The site on ribosome-binding factor A posed a mixed chemical problem. A binder had to pair with the backbone of a strand edge, cover hydrophobic side chains on the neighbouring strands and helices, and accommodate the serines and charged residues among them.

Target sequence: MADRIVRISEEVKKEISNIIQNEIKDPRLPSMVSIVSCTVTKDLRYAKVFVSVLGNEEQKKNAISALKSAAGFIRRELGHRVQLRYTPEIHFELDTSIEHGIHINKLLDDAKKEFTE

The starting minibinder, 80 residues long: QSEKEKREIMKEMAYWMYHNYKNARKNGEDDFYFIDVGGEGERHRMFRRMKKEFKRKARKYKNDPEKFDRYMERMLKRLQ

The predicted pose of the binder on its target:
Amino acid sequence: MADRIVRISEEVKKEISNIIQNEIKDPRLPSMVSIVSCTVTKDLRYAKVFVSVLGNEEQKKNAISALKSAAGFIRRELGHRVQLRYTPEIHFELDTSIEHGIHINKLLDDAKKEFTE
Amino acid sequence: QSEKEKREIMKEMAYWMYHNYKNARKNGEDDFYFIDVGGEGERHRMFRRMKKEFKRKARKYKNDPEKFDRYMERMLKRLQ
Repeated sequence: MADRIVRISEEVKKEISNIIQNEIKDPRLPSMVSIVSCTVTKDLRYAKVFVSVLGNEEQKKNAISALKSAAGFIRRELGHRVQLRYTPEIHFELDTSIEHGIHINKLLDDAKKEFTE
Repeated sequence: QSEKEKREIMKEMAYWMYHNYKNARKNGEDDFYFIDVGGEGERHRMFRRMKKEFKRKARKYKNDPEKFDRYMERMLKRLQ
């Protein structure tokens, strides 16, 4: 993979994070969101953005819905902040890998408690 | 009851932050982004407080990830 596209992806991730934190005023977006990864395709057409949301299933659904609704606005703001030939379309997806790790740790903690007590 | 709930919320937040941190570290990233929309209420205040402390410790142990891991493991044990 070219170092340039990795640098672009990191810059896009930084700017998208800033836009979400400072420019989004949607009550469905909780304060406990993290951008896990951002991968921009080599042709600059797409940015795949995985997000982690701390909350129940309803809160996760609301957060991803809010981000998807704002994707056009976020793309426009991104275009003003980065120097790219083409501003990628932004596709938000919910990350499950971090949540899986949290779930396993909780199961292990519960098993330890039951085993020792 | 209320103290038990607070402790469980703190534990959940700490696990979430720590796993996000480890994911960023694994990918060679210098920063991790916990988005704080500035909501109101006890849960949001707890999040902001924990975010501040987490970032402070992560920065303190930036060059010694094993020390950060030990700090986090001790904290999570205390929150059980």

Every structure and every verdict on binding here came from computation, not experiment. Each design was compared with its parent, the best design up to that point, and its substitutions were carried forward only where stated. Residues belong to the binder unless marked as the target's.

## Design 1

The pair p.Trp16Met + p.Val37Tyr ranked lower than the starting design. Trp16, in helix 1, had lain against target Met32, Val33, Ser34, Leu54 and Ile102 and hydrogen-bonded to target Ser52, while loop residue Val37 had touched target Leu29. The variant could not be placed reliably. Methionine lacks the indole's broad face and NH donor, a plausible cost, although Tyr37 may have contributed.

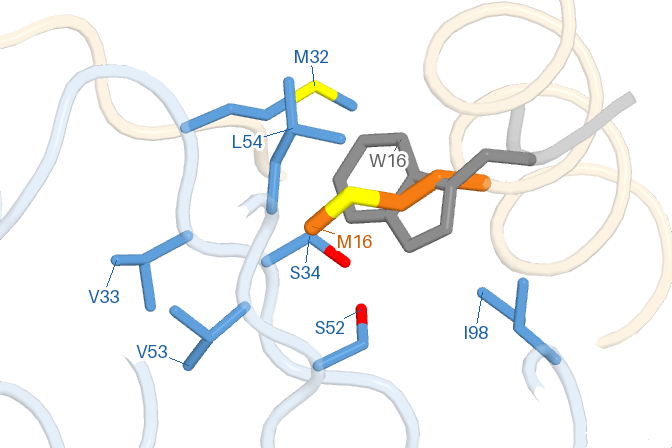
The p.Trp16Met site, with the old side chain gray, the new one orange and target residues, including Met32, Ser52 and Leu54, blue. Throughout, dashed lines are the polar contacts of just the one model drawn; some don't hold up in repeat predictions, and the text doesn't count them.

## Design 2

With p.Glu29Arg + p.Phe34Asn, the design ranked lower. Glu29, in a loop, had formed a salt bridge with target Lys13, and Phe34, in the strand, had rested on target Ser34. No dependable binding mode emerged. Arginine may have repelled the lysine, and asparagine offered less packing surface than the ring.

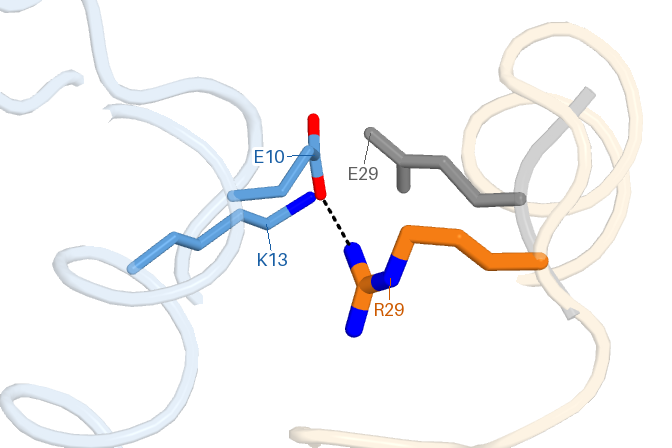
The p.Glu29Arg substitution beside target Glu10 and Lys13.

## Design 3

In helix 1, p.Glu12Asp + p.Tyr15Phe left the ranking about the same. Position 12 traded contact with target Leu54 for a salt bridge to target Lys106. Phe15 still met target Ile102 and Asn105 but, lacking a hydroxyl, lost the hydrogen bond to target Asp109. Gains and losses may have cancelled.

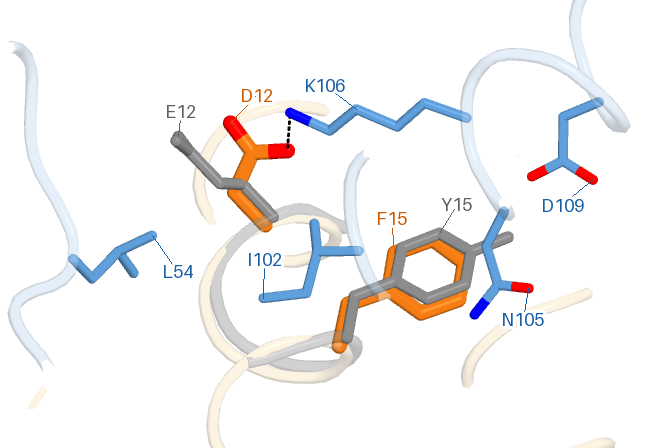
The p.Glu12Asp + p.Tyr15Phe pair with target Leu54, Ile102, Asn105, Lys106 and Asp109.

## Design 4

The combination p.Trp16Leu + p.His19Ser ranked far lower and gave no trustworthy complex. His19, one helical turn from Trp16, had contacted target Gly101 and Ile102 and hydrogen-bonded to target Asn105. Shrinking both residues probably stripped much of the contact surface from helix 1.

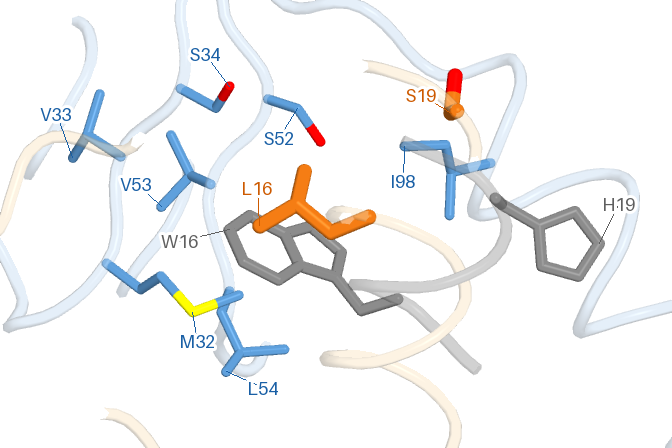
The p.Trp16Leu + p.His19Ser pair near target Met32, Ser52, Leu54 and Ile98.

## Design 5

The ranking held roughly level after p.Glu29Val + p.Asp36Tyr. Val29 gave up the salt bridge to target Lys13, while strand position 36, which had only grazed target Ser31, now leaned on target Met32. Backbone hydrogen bonds appeared to target Lys13, Ser31 and Ile35, but His19 and Asn20 lost their hydrogen bonds, suggesting an even trade.

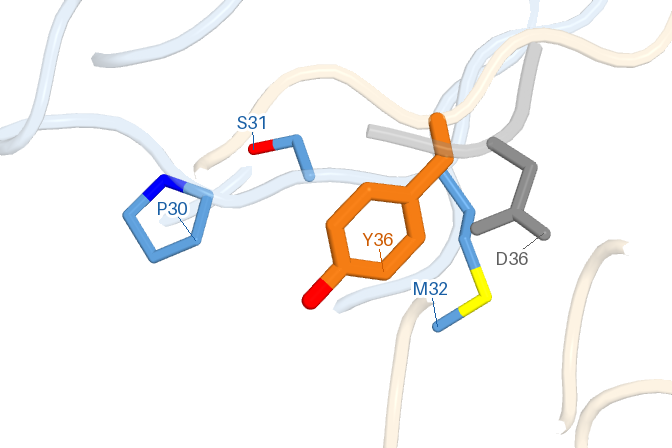
The p.Asp36Tyr substitution alongside target Pro30, Ser31 and Met32.

## Design 6

Together, p.Trp16Met + p.Asn20Asp + p.Tyr33Glu + p.His44Asp ranked far lower. In the parent, Asn20 of helix 1 had hydrogen-bonded to target Ser34, strand residue Tyr33 had covered target Lys13, Lys14 and Ser17, and His44 of helix 2 had met target Met32. Removing three rings and adding three carboxylates, which are costly to bury, was probably too much, but no reliable structure was available to apportion blame.

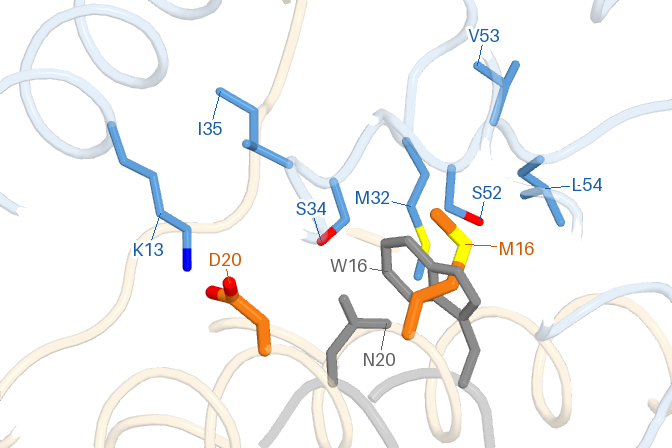
The p.Trp16Met + p.Asn20Asp pair with target Met32, Ser34, Ser52 and Leu54.

## Design 7

A lower rank followed p.Met13Leu + p.Gly38Tyr. Position 13, in helix 1, switched from target Leu54 to target Met32. His19 gained contact with target Ile98 but lost its hydrogen bond. Tyr38 merely brushed target Leu29, Pro30 and Ser31, so the loop may have surrendered glycine's flexibility for little return.

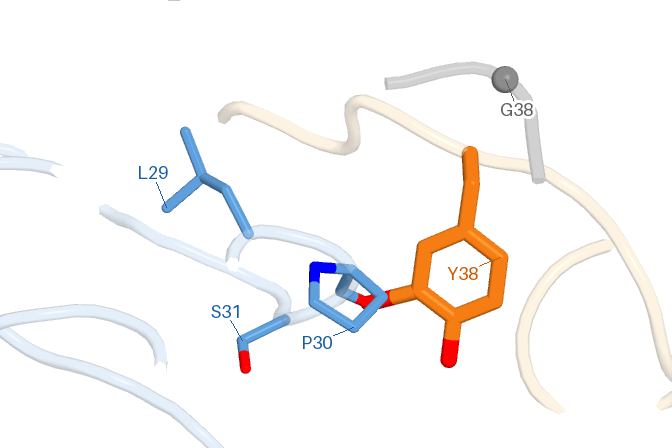
The p.Gly38Tyr substitution next to target Leu29, Pro30 and Ser31.

## Design 8

The design carrying p.Tyr15Asn + p.Phe47Tyr ranked about level with the parent. Asn15 held none of the tyrosine's contacts, whereas Tyr47, in helix 2, kept target Met32 and added target Leu54. Either Tyr15 mattered little or gains elsewhere, including a backbone hydrogen bond from Val37 to target Ser31, compensated.

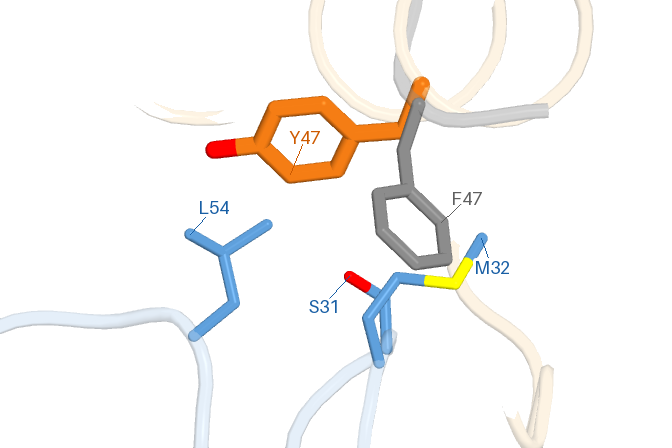
The p.Phe47Tyr substitution with target Ser31, Met32 and Leu54.

## Design 9

The aromatic exchanges p.Trp16Phe + p.Tyr33Phe ranked lower. Phe16 covered much the same patch as tryptophan but could not hydrogen-bond to target Ser52, which Asn20 took up instead. Phe33 lost contact with target Lys13. A plain phenyl ring seemed insufficient at one or both positions.

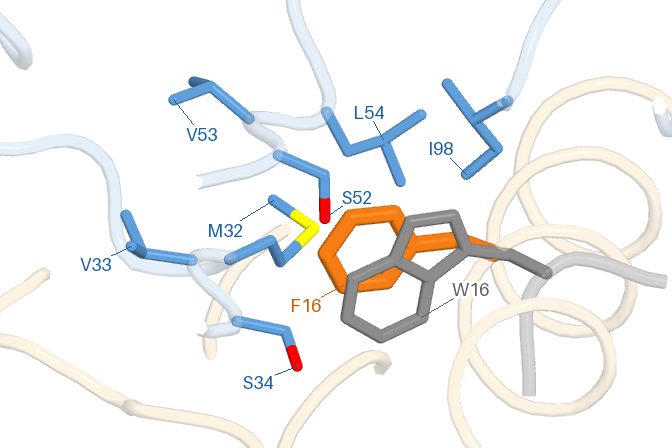
The p.Trp16Phe substitution among target Met32, Ser34, Ser52 and Leu54.

## Design 10

With p.Asn23Arg + p.Val37Phe, the design ranked higher and became the parent. In helix 1, Asn23 had touched only target Ile98; the longer arginine reached target Val36, formed a salt bridge with target Asp95 and hydrogen-bonded to target Ser97. Phe37 extended beyond target Leu29 to target Ile20, Ile24 and Val33, apparently filling a hydrophobic patch too large for valine. Either gain could have outweighed the hydrogen bonds lost by His19 and Asn20.

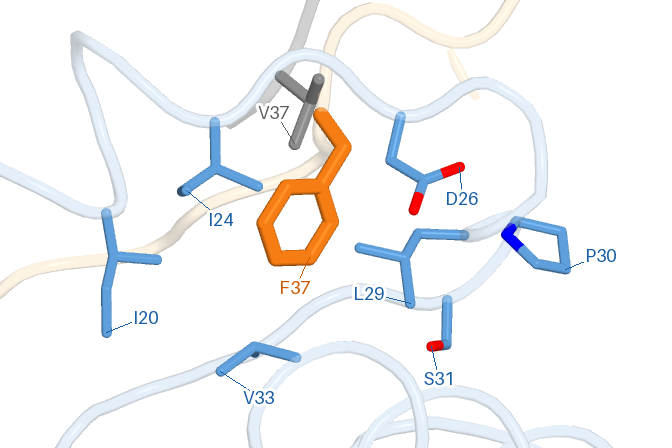
The p.Val37Phe substitution with target Ile20, Ile24, Leu29 and Val33.

## Design 11

Against the new parent, p.Arg23Gln + p.Asp36Phe ranked lower. Shorter, neutral Gln23 lost all of the arginine's contacts and only skimmed target Ile98. Phe36 gained packing against target Pro30 and Met32, leaving the loss of arginine as the likelier cause.

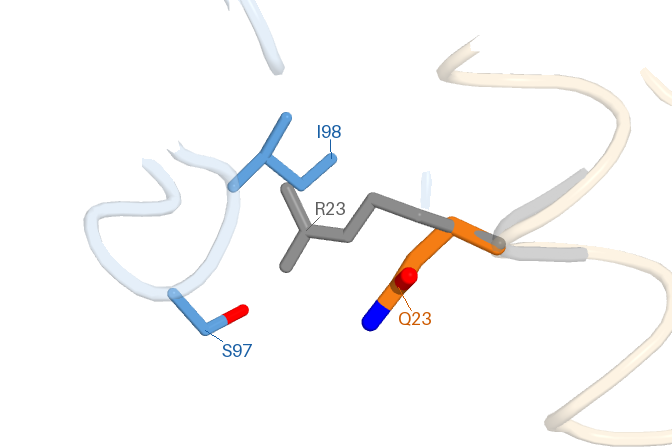
The p.Arg23Gln substitution near target Ser97 and Ile98, with the old binder overlaid on the new pose.

## Design 12

The set p.His19Gln + p.Glu29Gln + p.Phe32Val + p.Asp36Phe ranked far higher, and all four were carried forward. The binder shifted on the target. Gln29 replaced the salt bridge to target Lys13 with a hydrogen bond, touched target Ser37 and bonded to the backbone of target Cys38; an amide, able to both donate and accept, may suit this spot. Phe36 settled against target Ser31 and Met32, while Gln19 and loop residue Val32 made only glancing contacts. Asn20 regained its bond to target Ser34 as Tyr33 lost its own. No single substitution could be credited.

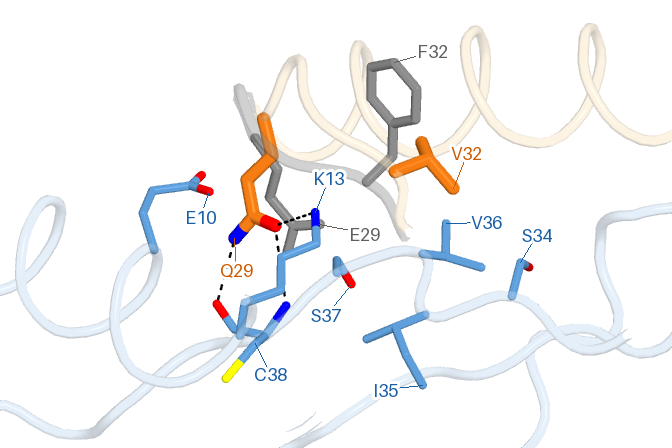
The p.Glu29Gln + p.Phe32Val pair near target Lys13, Val36, Ser37 and Cys38, with the old binder overlaid on the new pose.

## Design 13

Adding p.Arg43Leu + p.Met75Lys produced a design that ranked higher and took over as parent. In helix 2, Arg43 had contacted only target Met32; leucine also engaged target Leu108 and Phe115, a nonpolar cluster likely to prefer an uncharged partner. Helix 1 gained packing from Ile9 to target Leu107, and hydrogen bonds from Glu12 and Gln19 to the backbones of target Gly101 and Glu99, respectively. Position 75, in helix 3, stayed off the interface, so Leu43 was the more plausible contributor, though it was not tested alone.

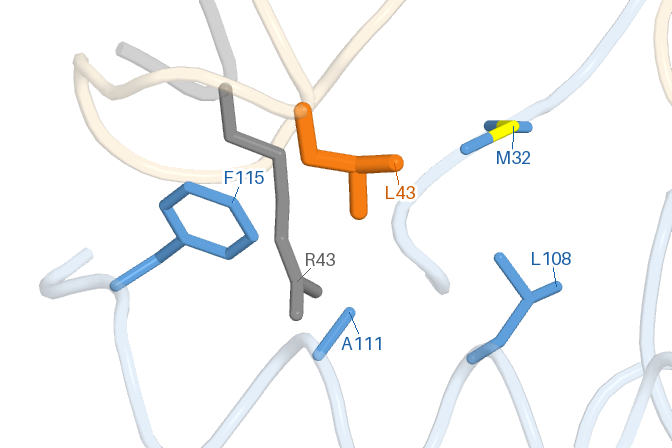
The p.Arg43Leu substitution with target Met32, Leu108, Ala111 and Phe115.

## Design 14

The helix 1 substitutions p.Glu8Lys + p.Asn20Asp ranked lower. Lys8 stayed against target Leu107 but lost glutamate's hydrogen bond to target His103. Asp20 kept the bonds to target Ser34 and Ser52, yet put a negative charge near target Asp95, probably unfavorably. The bonds from Glu12 and Gln19 to the target backbone also disappeared.

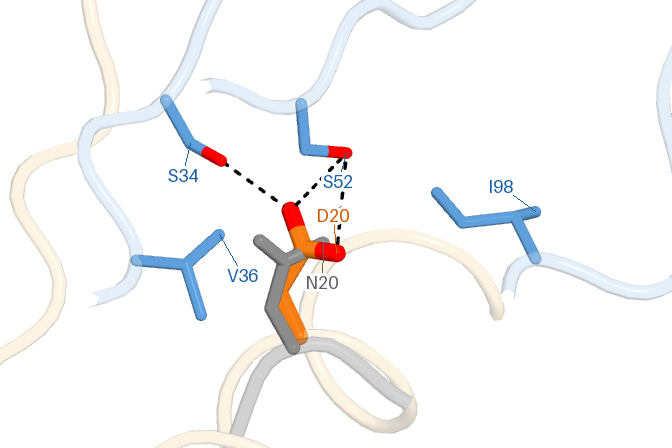
The p.Asn20Asp substitution among target Ser34, Val36, Ser52 and Ile98.

## Design 15

After p.Asp31Ser + p.Lys55Asn, the design ranked lower. Loop position 31 kept its backbone hydrogen bond to target Lys13, and position 55, in helix 2, had no lasting contact in either form, so local contacts did not explain the result. Further away, Gln19 let go of target Glu99, and Asn20 of target Ser52.

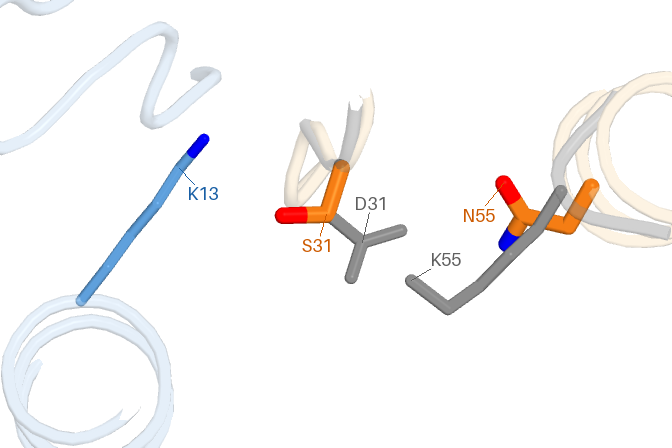
The p.Asp31Ser + p.Lys55Asn pair, shown with target Lys13.

## Design 16

The combination p.Arg23Lys + p.Gln29Glu + p.Asp31His + p.Phe37Ile ranked lower. Lys23 retained the bond to target Ser97 but, despite its charge, not the salt bridge to target Asp95. Glu29 paired with target Lys13 but lost the bond to target Cys38, and His31 preserved its backbone contact. The smaller Ile37 no longer reached target Leu29 or Pro30. Several of these losses may have added up.

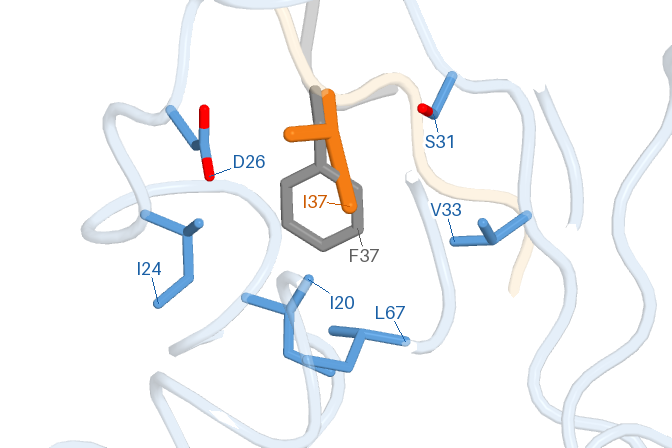
The p.Phe37Ile substitution near target Ile20, Ile24, Ser31 and Val33, with the old binder overlaid on the new pose.

## Design 17

A lower rank resulted from p.Phe37Asn + p.Gly38Ser + p.Gly39Lys + p.Lys57Met. Asn37 kept the backbone pairing with target Ser31 and hydrogen-bonded to the backbone of target Leu29, but left target Ile20, Pro30 and Val33. Loop residues Ser38 and Lys39 and helix 2 residue Met57 made little or no contact. A polar bond apparently could not replace the ring's packing, though losing two glycines may also have mattered.

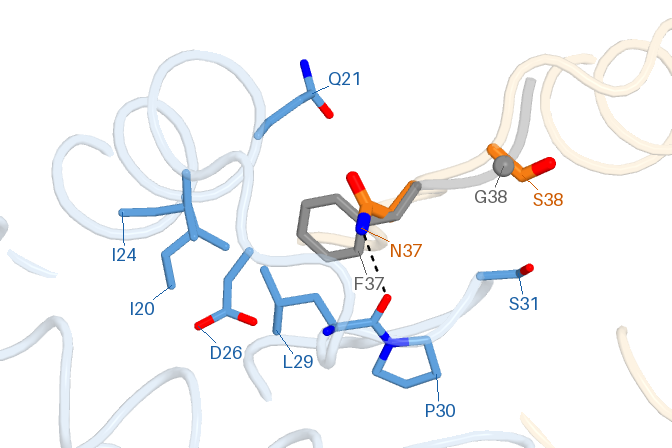
The p.Phe37Asn + p.Gly38Ser pair beside target Ile20, Leu29, Pro30 and Ser31.

## Design 18

The design with p.Trp16Met + p.Asn20Leu + p.Phe34Tyr + p.Ile35Leu ranked far lower and had no credible placement. Met16 and Leu20 removed the groups that had hydrogen-bonded to target Ser52 and Ser34, a likely penalty. In the strand, Phe34 had rested on target Ser34, and Ile35 on target Ser17, Ile20 and Gln21; the effect of replacing them could not be separated.

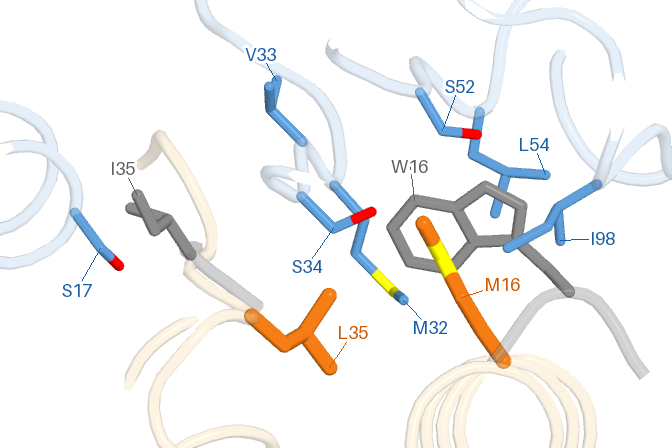
The p.Trp16Met + p.Ile35Leu pair with target Ser17, Met32, Ser34, Ser52 and Leu54.

## Design 19

The pair p.Glu12Gln + p.Asp31Ser ranked lower. Gln12 kept its contacts with target Gly101 and Ile104, as did Ser31 with target Lys13, leaving no direct explanation. Elsewhere, Glu5 and Asp30 approached the like charges of target Glu114 and Glu10, and Asn20 lost its bond to target Ser52. That bond vanished in every design replacing Asp31, hinting at an indirect role for the aspartate.

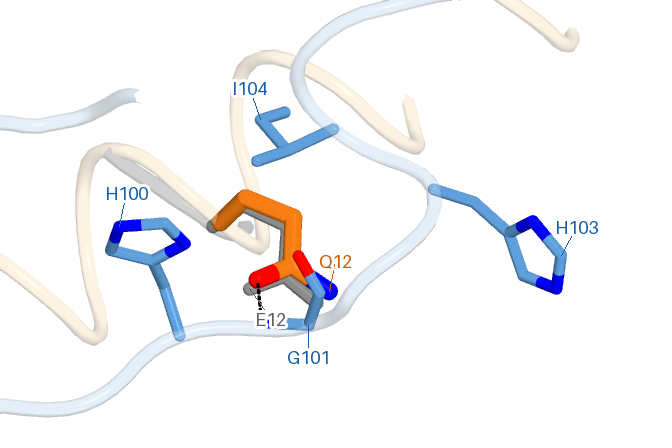
The p.Glu12Gln substitution with target His100, Gly101, His103 and Ile104.

## The final design

Design 13 was the best overall, ranking far higher than the start, with a confidently predicted interface. It carried p.His19Gln + p.Asn23Arg + p.Glu29Gln + p.Phe32Val + p.Asp36Phe + p.Val37Phe + p.Arg43Leu + p.Met75Lys.

Final sequence: QSEKEKREIMKEMAYWMYQNYKRARKNGQDDVYFIFFGGEGELHRMFRRMKKEFKRKARKYKNDPEKFDRYMERKLKRLQ

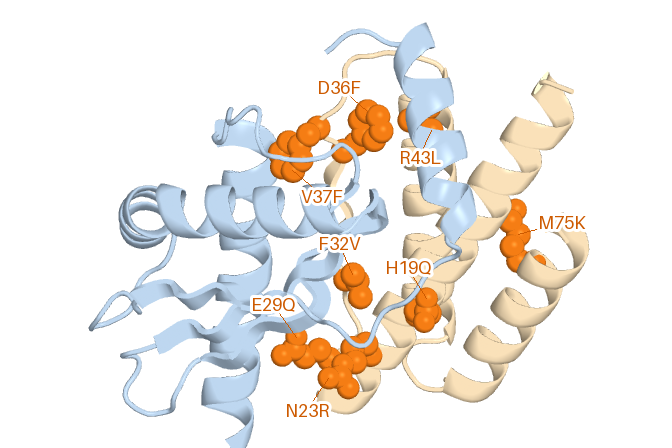
The final complex, with the target pale blue, the binder pale orange and side chains that differ from the start as orange spheres.

## What the predictions favored

The predictions favored a binder whose backbone at positions 33, 35 and 37 paired with target Ile35, Val33 and Ser31, surrounded by large hydrophobic side chains. Trp16 spanned the target's strands and bonded to target Ser52, Phe37 covered the patch around target Ile20 and Leu29, and Leu43 reached target Leu108 and Phe115 while joining Met13, Phe36 and Phe47 around target Met32.

At polar positions, the favored residues were arginine at 23, facing target Asp95, and neutral amides at 20 and 29, serving target Ser34 and Ser52 and target Lys13 and Cys38, respectively. The higher-ranked designs also kept Glu8, Asp31 and Gly38, while position 15 tolerated change in the starting design.

Because substitutions always came in groups, these preferences remained inferences. On that footing, the predictions argued against shrinking Trp16, making position 37 smaller or polar, replacing Arg23 even with lysine, and placing a carboxylate beside target Asp95.